Side-chain changes in a helical minibinder against a DUF3791 protein

The surface covered by the binder lies mostly on helices near the N-terminus of the target, a DUF3791 domain-containing protein from Bacillota. It is a patch of aliphatic and aromatic side chains with polar and charged groups around it. The binder, 73 residues long, lays two helices and their connecting loop across this patch. All structures and binding effects described here are computed, and none has been measured.

Target sequence: MNKKSEIVFMQVRLLRLASEEWHMPIQKVNILFDQYGILKFIEDCYDVFHMEGDYAVFDEIKTLLKNKGVDVSAEII

Starting binder sequence: SELREEIEKIAEVLEKMEEKLEEFEKDLEELKKSGDEEAQETLVKLGSEVIKEFQEQMETLEKRVERLEKELN

This is the structural model for those sequences.
Amino acid sequence: MNKKSEIVFMQVRLLRLASEEWHMPIQKVNILFDQYGILKFIEDCYDVFHMEGDYAVFDEIKTLLKNKGVDVSAEII
Amino acid sequence: SELREEIEKIAEVLEKMEEKLEEFEKDLEELKKSGDEEAQETLVKLGSEVIKEFQEQMETLEKRVERLEKELN
Repeated sequence: MNKKSEIVFMQVRLLRLASEEWHMPIQKVNILFDQYGILKFIEDCYDVFHMEGDYAVFDEIKTLLKNKGVDVSAEII
Repeated sequence: SELREEIEKIAEVLEKMEEKLEEFEKDLEELKKSGDEEAQETLVKLGSEVIKEFQEQMETLEKRVERLEKELN
């Protein structure tokens, strides 16, 4: 499978993982990820991220959002 | 035998690809239900292309298994 497809698979997997972890509808997670460039972040870092595992990638995403001043707890429910 | 091992390896890859595709399709359908347009539209369009490409790859592997099974028999 080509790299473009693998990136999209990872992007959707992380949307689902964040949706489950934050109890947030996946549509809202997608808006949040797009707003803060998370989908592009995953794309740009794919060569490293595909070797780490999804929970490690999610930790990187949480760190990035925290550094941008995003409080995800304000978005839950 | 090496041929039998190759068939089994490809079959395992196909099974994982089917599971991955099913999960992806479920998540993509959920994203399509959203009313939010720009972010959803791009990802849904790319996802549809990914599904087609993945299905073509699975079909290629299925044909390879069929060919190898004929060689075994």

Each mutant is made from the best design so far, which I call the reference, and is compared with it. Changes are always in the binder.

1. The L43G mutant is predicted to bind the target worse than the reference. Leu43, on the binder's second helix, rests against the target's Val12, and with glycine there the binder cannot be placed reliably. Glycine removes the whole hydrophobic side chain and also favors helix poorly, so either the interface or the helix could be suffering. Leucine stays.

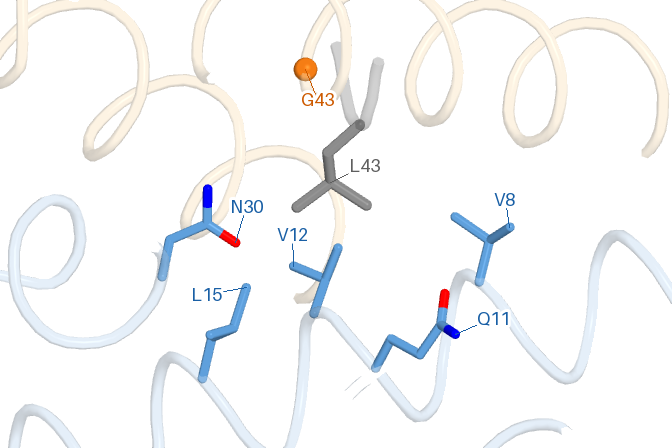
L43G laid onto the earlier design's pose near target Val8, Gln11, Val12, Leu15 and Asn30, with the old side chain gray, the new one orange and target residues blue. Each close-up shows one of several predicted models, with close polar atoms joined by dashes; the text follows the consensus of the predictions, so the two can differ.

2. The predicted effect of L46I on binding is detrimental. Leu46, further along the second helix, only grazes the target's Lys4 and Val8, yet the mutant has no dependable binding geometry. Such light contacts do not explain the loss. Isoleucine branches closer to the backbone, which may disturb how the binder's own helices fit together.

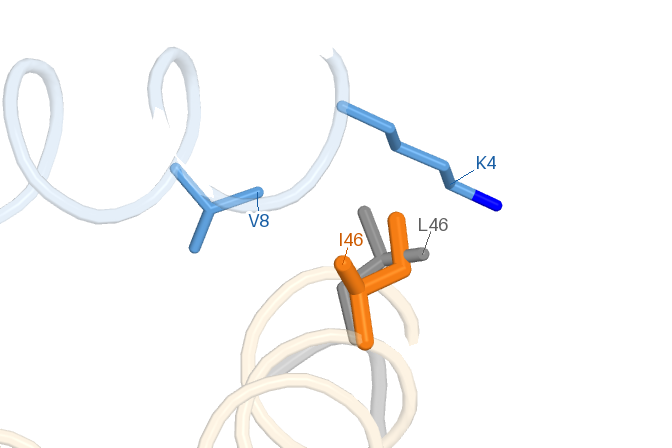
L46I beside target Lys4 and Val8.

3. Against the target, L46F is predicted to perform worse than the reference. The light touch of leucine on the target's Lys4 and Val8 again gives way to an uncertain placement. Both replacements are hydrophobic, one the same size and one larger, so I infer that this position is sensitive to shape. Leu46 is kept.

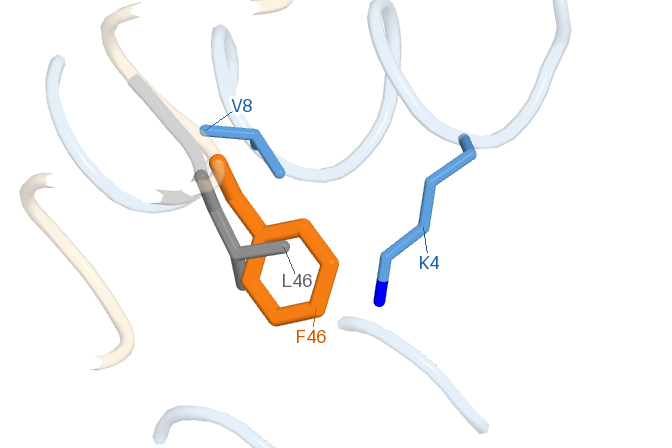
L46F beside target Lys4 and Val8.

4. There is reason to expect that E37N makes binding stronger. Glu37, in the binder's loop, has no persistent contact with the target, whereas asparagine just brushes the target's Ile31. Meanwhile the binder's Ser34 leaves the target's Gln27, and its Asp36 leaves Ile31. These contacts hardly account for a gain, though a shorter, uncharged residue may suit the turn better. E37N is carried forward in the new reference.

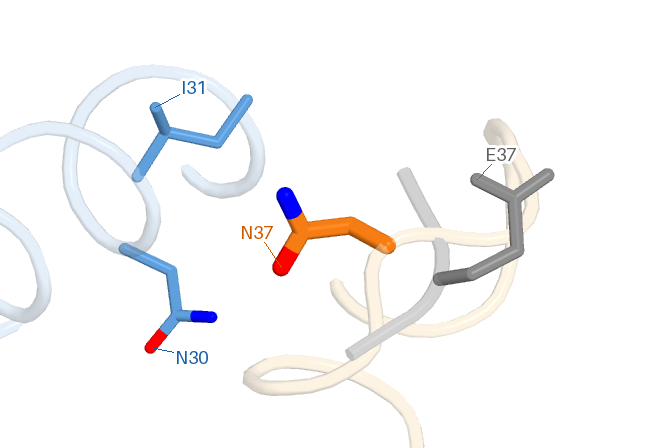
E37N near target Asn30 and Ile31.

5. With the reference as the baseline, F54R greatly lowers predicted affinity. Phe54, on the second helix, lies against the target's Met1 and Phe9. Arginine keeps the Phe9 contact and forms a salt bridge with the target's Glu6, but gives up Met1. In this background, an exposed ion pair apparently fails to make up for the aromatic ring, and phenylalanine stays.

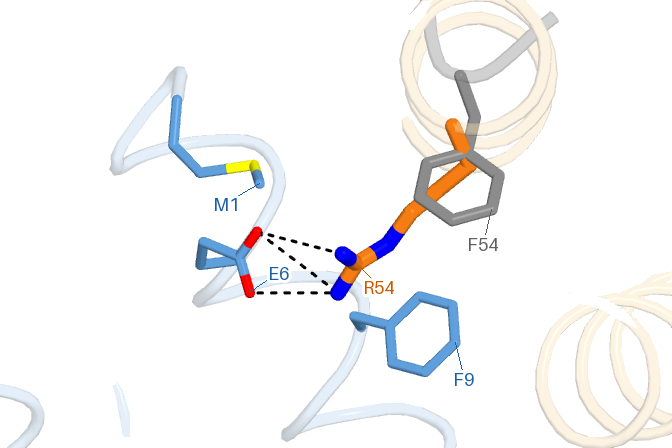
F54R among target Met1, Glu6 and Phe9.

6. The E30I mutant's modelled grip on the target is far looser than before. Glu30, on the binder's first helix, makes a backbone hydrogen bond to the target's Gln27. With isoleucine that bond disappears and the side chain meets the target's Ile26, while the binder's Ser34 returns to Gln27. A branched residue may shift the local backbone enough to cost more than the hydrophobic contact earns. Glutamate is retained.

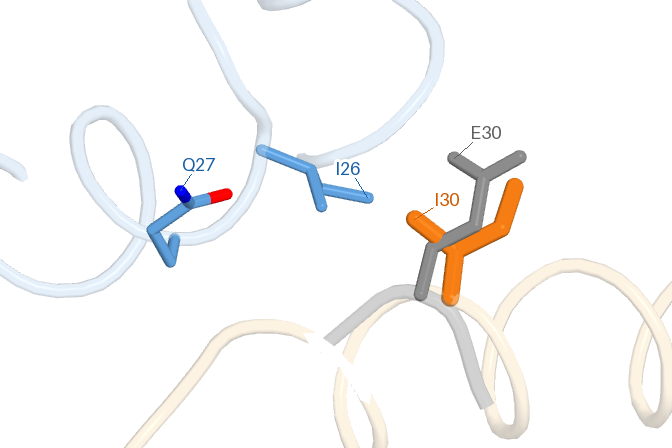
E30I beside target Ile26 and Gln27.

7. The L31S mutant is predicted to bind much worse. Leu31, late in the first helix, fits against the target's Ile26 and Asn30, and with serine no trustworthy arrangement of the complex emerges. A small polar side chain would leave that space unfilled and offer little to the hydrocarbon of Ile26, which is the likely problem.

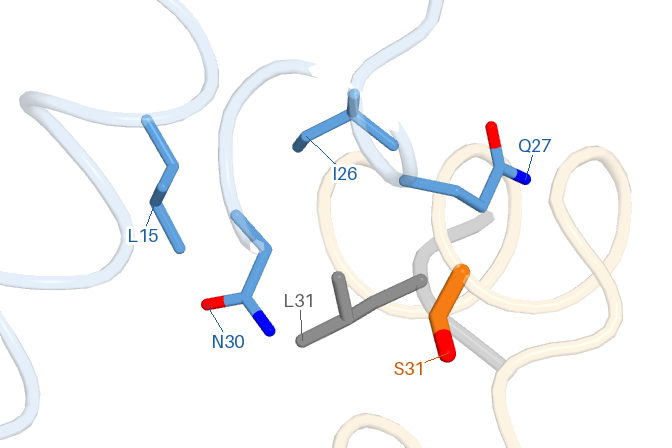
L31S laid onto the earlier design's pose near target Leu15, Ile26, Gln27 and Asn30.

8. The computed effect of Q40N is favorable. Gln40, early in the second helix, hydrogen-bonds to the backbone of the target's Gln27 and leans on its Asn30. Asparagine swaps these roles, leaning on Gln27 and hydrogen-bonding to Asn30. The binder's Ala39 also gains a backbone hydrogen bond to Asn30, and its Asn37 settles against the target's Ile31. Shortening the amide by one methylene seems to let this whole corner sit closer. The reference is now E37N/Q40N.

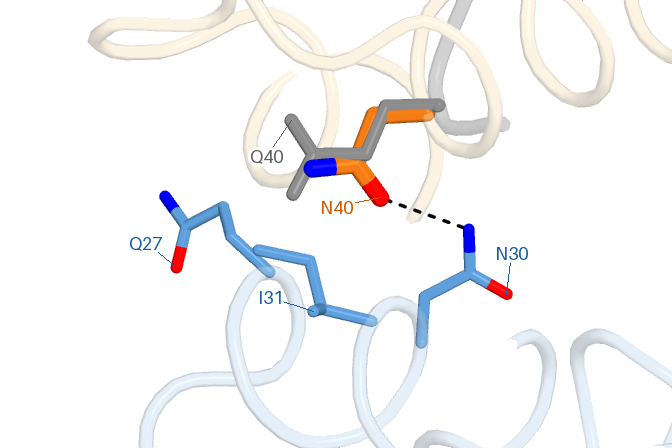
Q40N among target Gln27, Asn30 and Ile31.

9. F54R, now made in the E37N/Q40N background, is predicted to perform on par with the reference. As before, arginine trades the target's Met1 for a salt bridge to Glu6 and stays against Phe9. This time the binder's Gln57 also loses its hydrogen bond to the Met1 backbone. The contacts do not explain why the same exchange costs so much less here, although the altered loop end may compensate. With no gain, Phe54 remains.

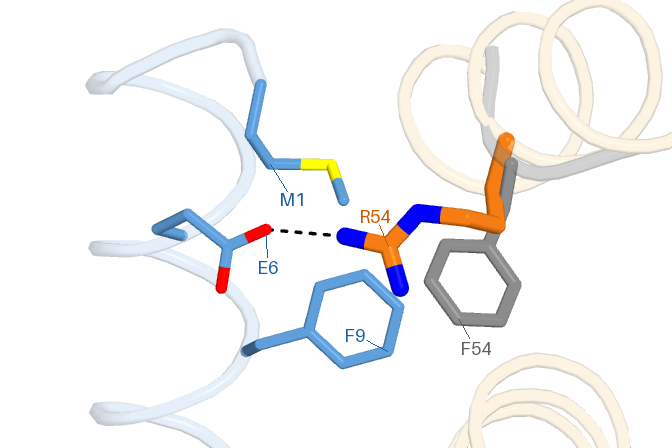
F54R among target Met1, Glu6 and Phe9.

10. We can expect L43I to make binding neither stronger nor weaker. Isoleucine covers the target's Val12, as leucine does. Taken with the glycine mutant, this suggests that binder position 43 needs aliphatic bulk but is fairly indifferent to where the chain branches. The reference keeps leucine.

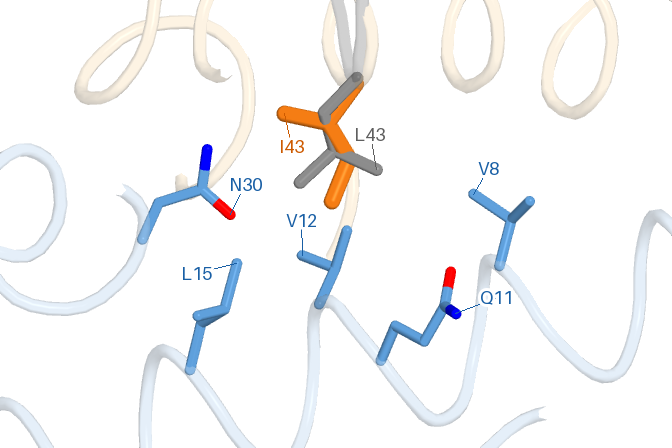
L43I near target Val8, Gln11, Val12, Leu15 and Asn30.

11. K20E keeps predicted affinity at about the baseline. Lysine and glutamate at this first-helix position both merely skim the target's Phe9. Elsewhere, the binder's Glu23 picks up a salt bridge to the target's Arg16, while its Gln57 loses the hydrogen bond to the target's Met1 backbone. These shifts may cancel, or the position may be too peripheral for its charge to matter. The change is not adopted.

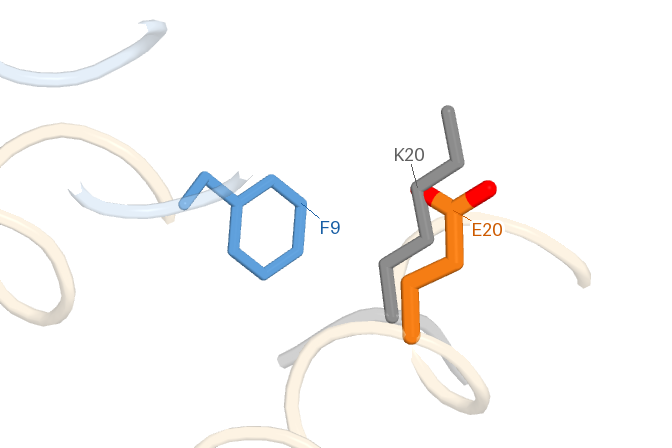
K20E beside target Phe9.

12. The N37Y mutant's predicted hold on the target is much looser than the reference's. Asn37 in the binder's loop now lies against the target's Ile31, and tyrosine does too, so the contacts offer no explanation. One possibility is that the loop depends on asparagine's small size, or on its ease in adopting turn conformations.

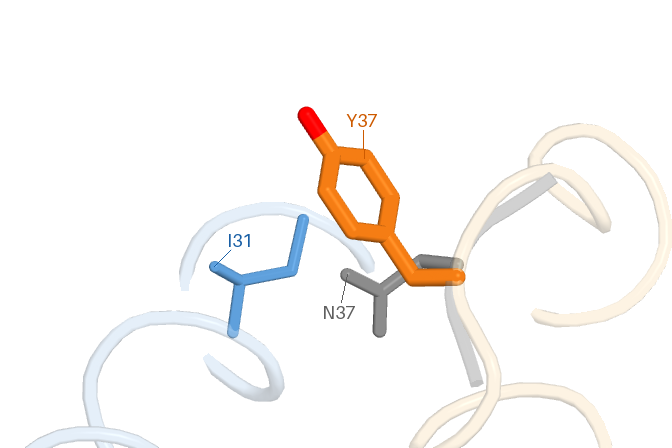
N37Y beside target Ile31.

13. The N37L mutant is expected to bind far worse. Leucine preserves the contact with the target's Ile31, but the binder's Ala39 loses its backbone hydrogen bond to the target's Asn30. Both tyrosine and leucine look like natural partners for an isoleucine, and both fare badly. I take this to mean that loop geometry matters more here than hydrophobic contact. Asn37 stays.

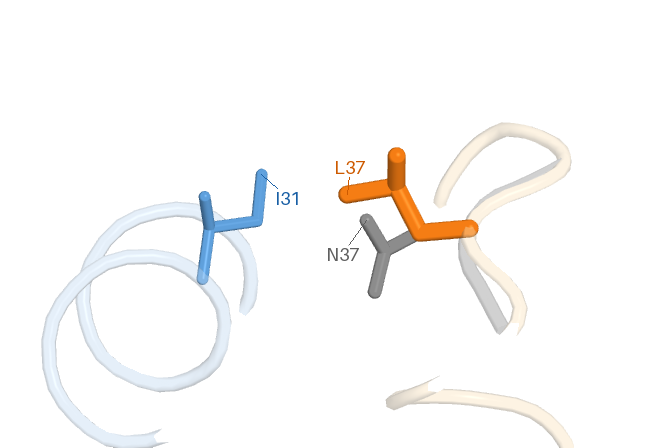
N37L beside target Ile31.

14. The modelled effect of F24W is strongly detrimental. Phe24, on the first helix, sits in the middle of the hydrophobic patch, against the target's Val8, Phe9 and Val12. With tryptophan, the binder's position on the target becomes uncertain. The larger indole probably cannot fit the space that the phenyl ring fills, and phenylalanine is kept.

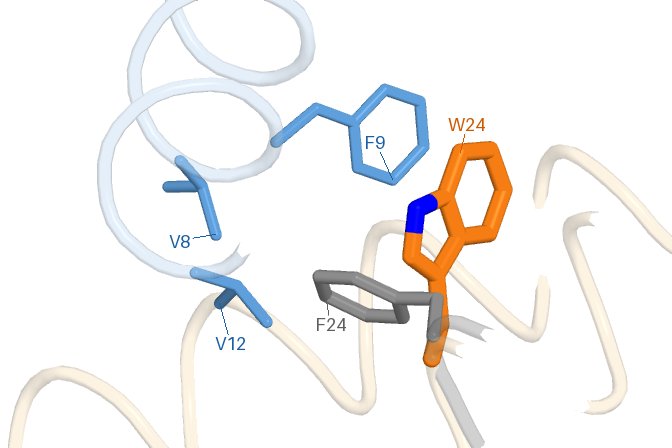
F24W against target Val8, Phe9 and Val12.

15. L31K is predicted to perform far below the reference. Leucine's contacts with the target's Ile26 and Asn30 give way to a complex that cannot be modelled with confidence. Lysine has a long hydrocarbon stem, but it is unbranched and ends in a charge, so it is presumably a poor substitute in a sheltered spot beside an isoleucine.

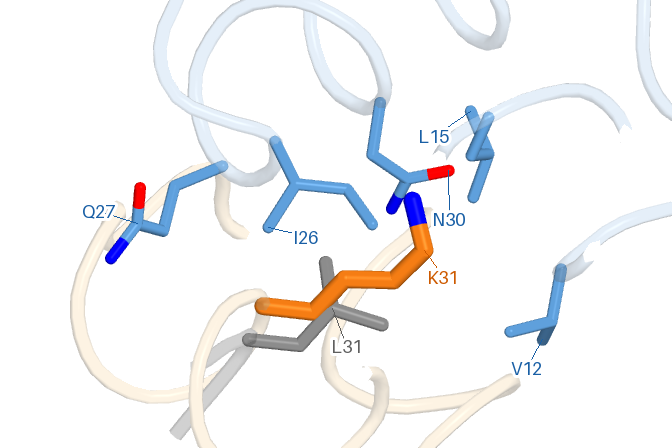
L31K laid onto the earlier design's pose near target Val12, Leu15, Ile26, Gln27 and Asn30.

16. There is reason to expect that L31A makes binding much weaker. Again no reliable placement is found once the leucine against the target's Ile26 and Asn30 is gone. Alanine is nonpolar and favors helix, so polarity alone cannot explain this series. Serine, lysine and alanine all lack leucine's branched hydrophobic bulk, which seems to be what the site needs. Leu31 stays.

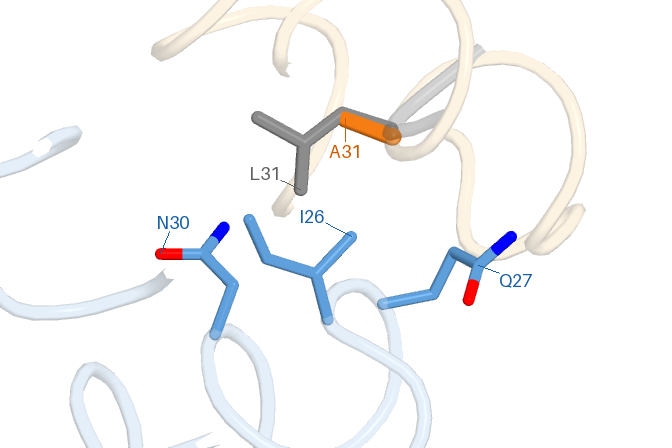
L31A laid onto the earlier design's pose near target Ile26, Gln27 and Asn30.

17. Relative to the reference, D27L sharply lowers computed affinity. The binder's Asp27, on the first helix, touches the target's Val12, Arg16 and Ile26 and forms a salt bridge with Arg16. Leucine touches the same residues but cannot pair with the charge. That points to the salt bridge as the important interaction, even among such hydrophobic neighbors, and aspartate is retained.

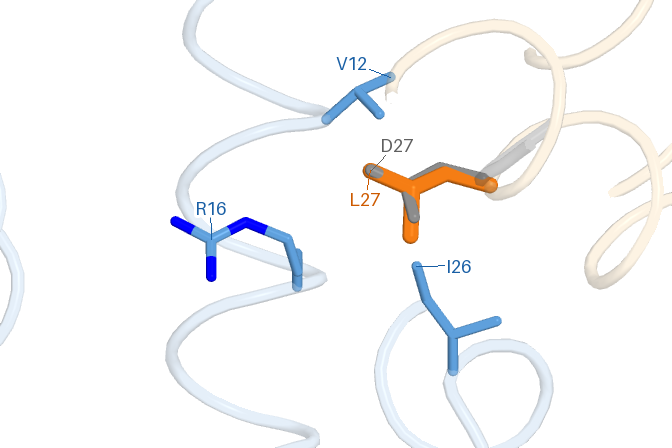
D27L among target Val12, Arg16 and Ile26.

18. The V50A mutant's predicted grip is tighter than before. Val50, on the second helix, faces the target's Ser5, Val8 and Phe9, and alanine still reaches all of them. One turn along, the binder's Glu53 gains close contact with the target's Met1 and Asn2. The smaller residue may let the helix approach the target's N-terminus more closely, and alanine's preference for helix could help too. V50A joins the reference.

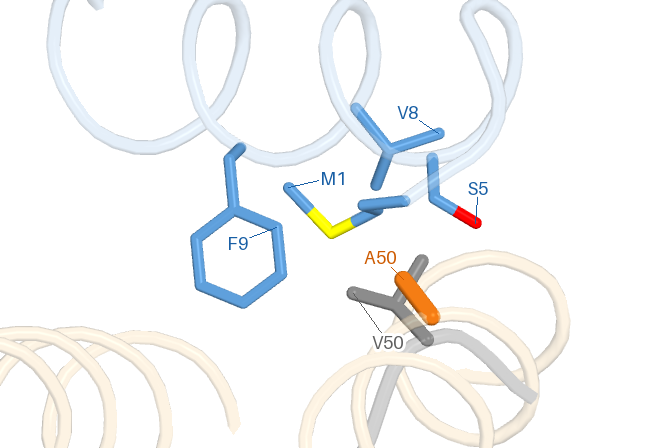
V50A near target Met1, Ser5, Val8 and Phe9.

19. The Q57E mutant is predicted to bind about as well as the reference. Gln57, on the second helix, lies against the target's Met1 and hydrogen-bonds to its backbone, and glutamate does both as well. The two side chains have nearly the same shape and both accept hydrogen bonds, so the added charge seems to matter little. Glutamine remains.

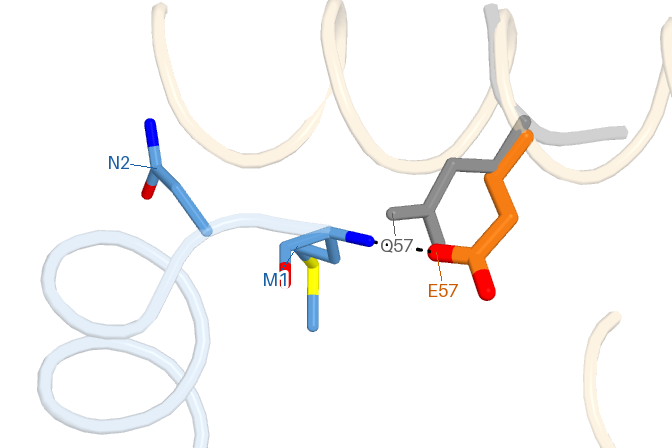
Q57E beside target Met1 and Asn2.

The best design overall is E37N/Q40N/V50A. It is predicted to bind far better than the starting design, and its interface is modelled with confidence.

Final binder sequence: SELREEIEKIAEVLEKMEEKLEEFEKDLEELKKSGDNEANETLVKLGSEAIKEFQEQMETLEKRVERLEKELN

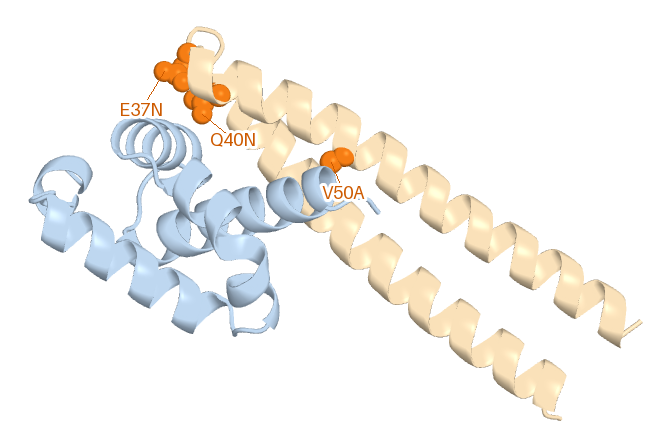
The final complex, with the target pale blue, the binder pale orange and the side chains changed at positions 37, 40 and 50 shown as orange spheres.

What the predictions favor on this target is a hydrophobic center filled to the right size. The binder's Phe24 covers the target's Val8, Phe9 and Val12, its Leu31 meets Ile26 and Asn30, and leucine or isoleucine at position 43 covers Val12. Binder position 46, beside the target's Val8, prefers leucine to isoleucine or phenylalanine, and position 50 does better with alanine than with valine. Tryptophan at 24, glycine at 43, and small or charged residues at 31 are best avoided.

Around that center, the predictions favor polar residues. The binder's Asp27 should keep its salt bridge to the target's Arg16, and its Glu30 the backbone hydrogen bond to the target's Gln27. Asparagines at binder positions 37 and 40, together with the backbone of Ala39, suit the corner formed by the target's Gln27, Asn30 and Ile31. Every hydrophobic replacement tried at binder positions 27, 30 and 37 carries a large predicted cost, even though each touches a hydrophobic target residue.

Toward the target's N-terminus, the predictions allow more latitude. The binder's Glu53 hydrogen-bonds to the target's Asn2 and Ser5, though it is never itself varied. Glutamine or glutamate serves at binder position 57, and lysine or glutamate at 20. At 54, phenylalanine against the target's Met1 and Phe9 is the safer choice, since arginine is neutral in one background and very costly in another.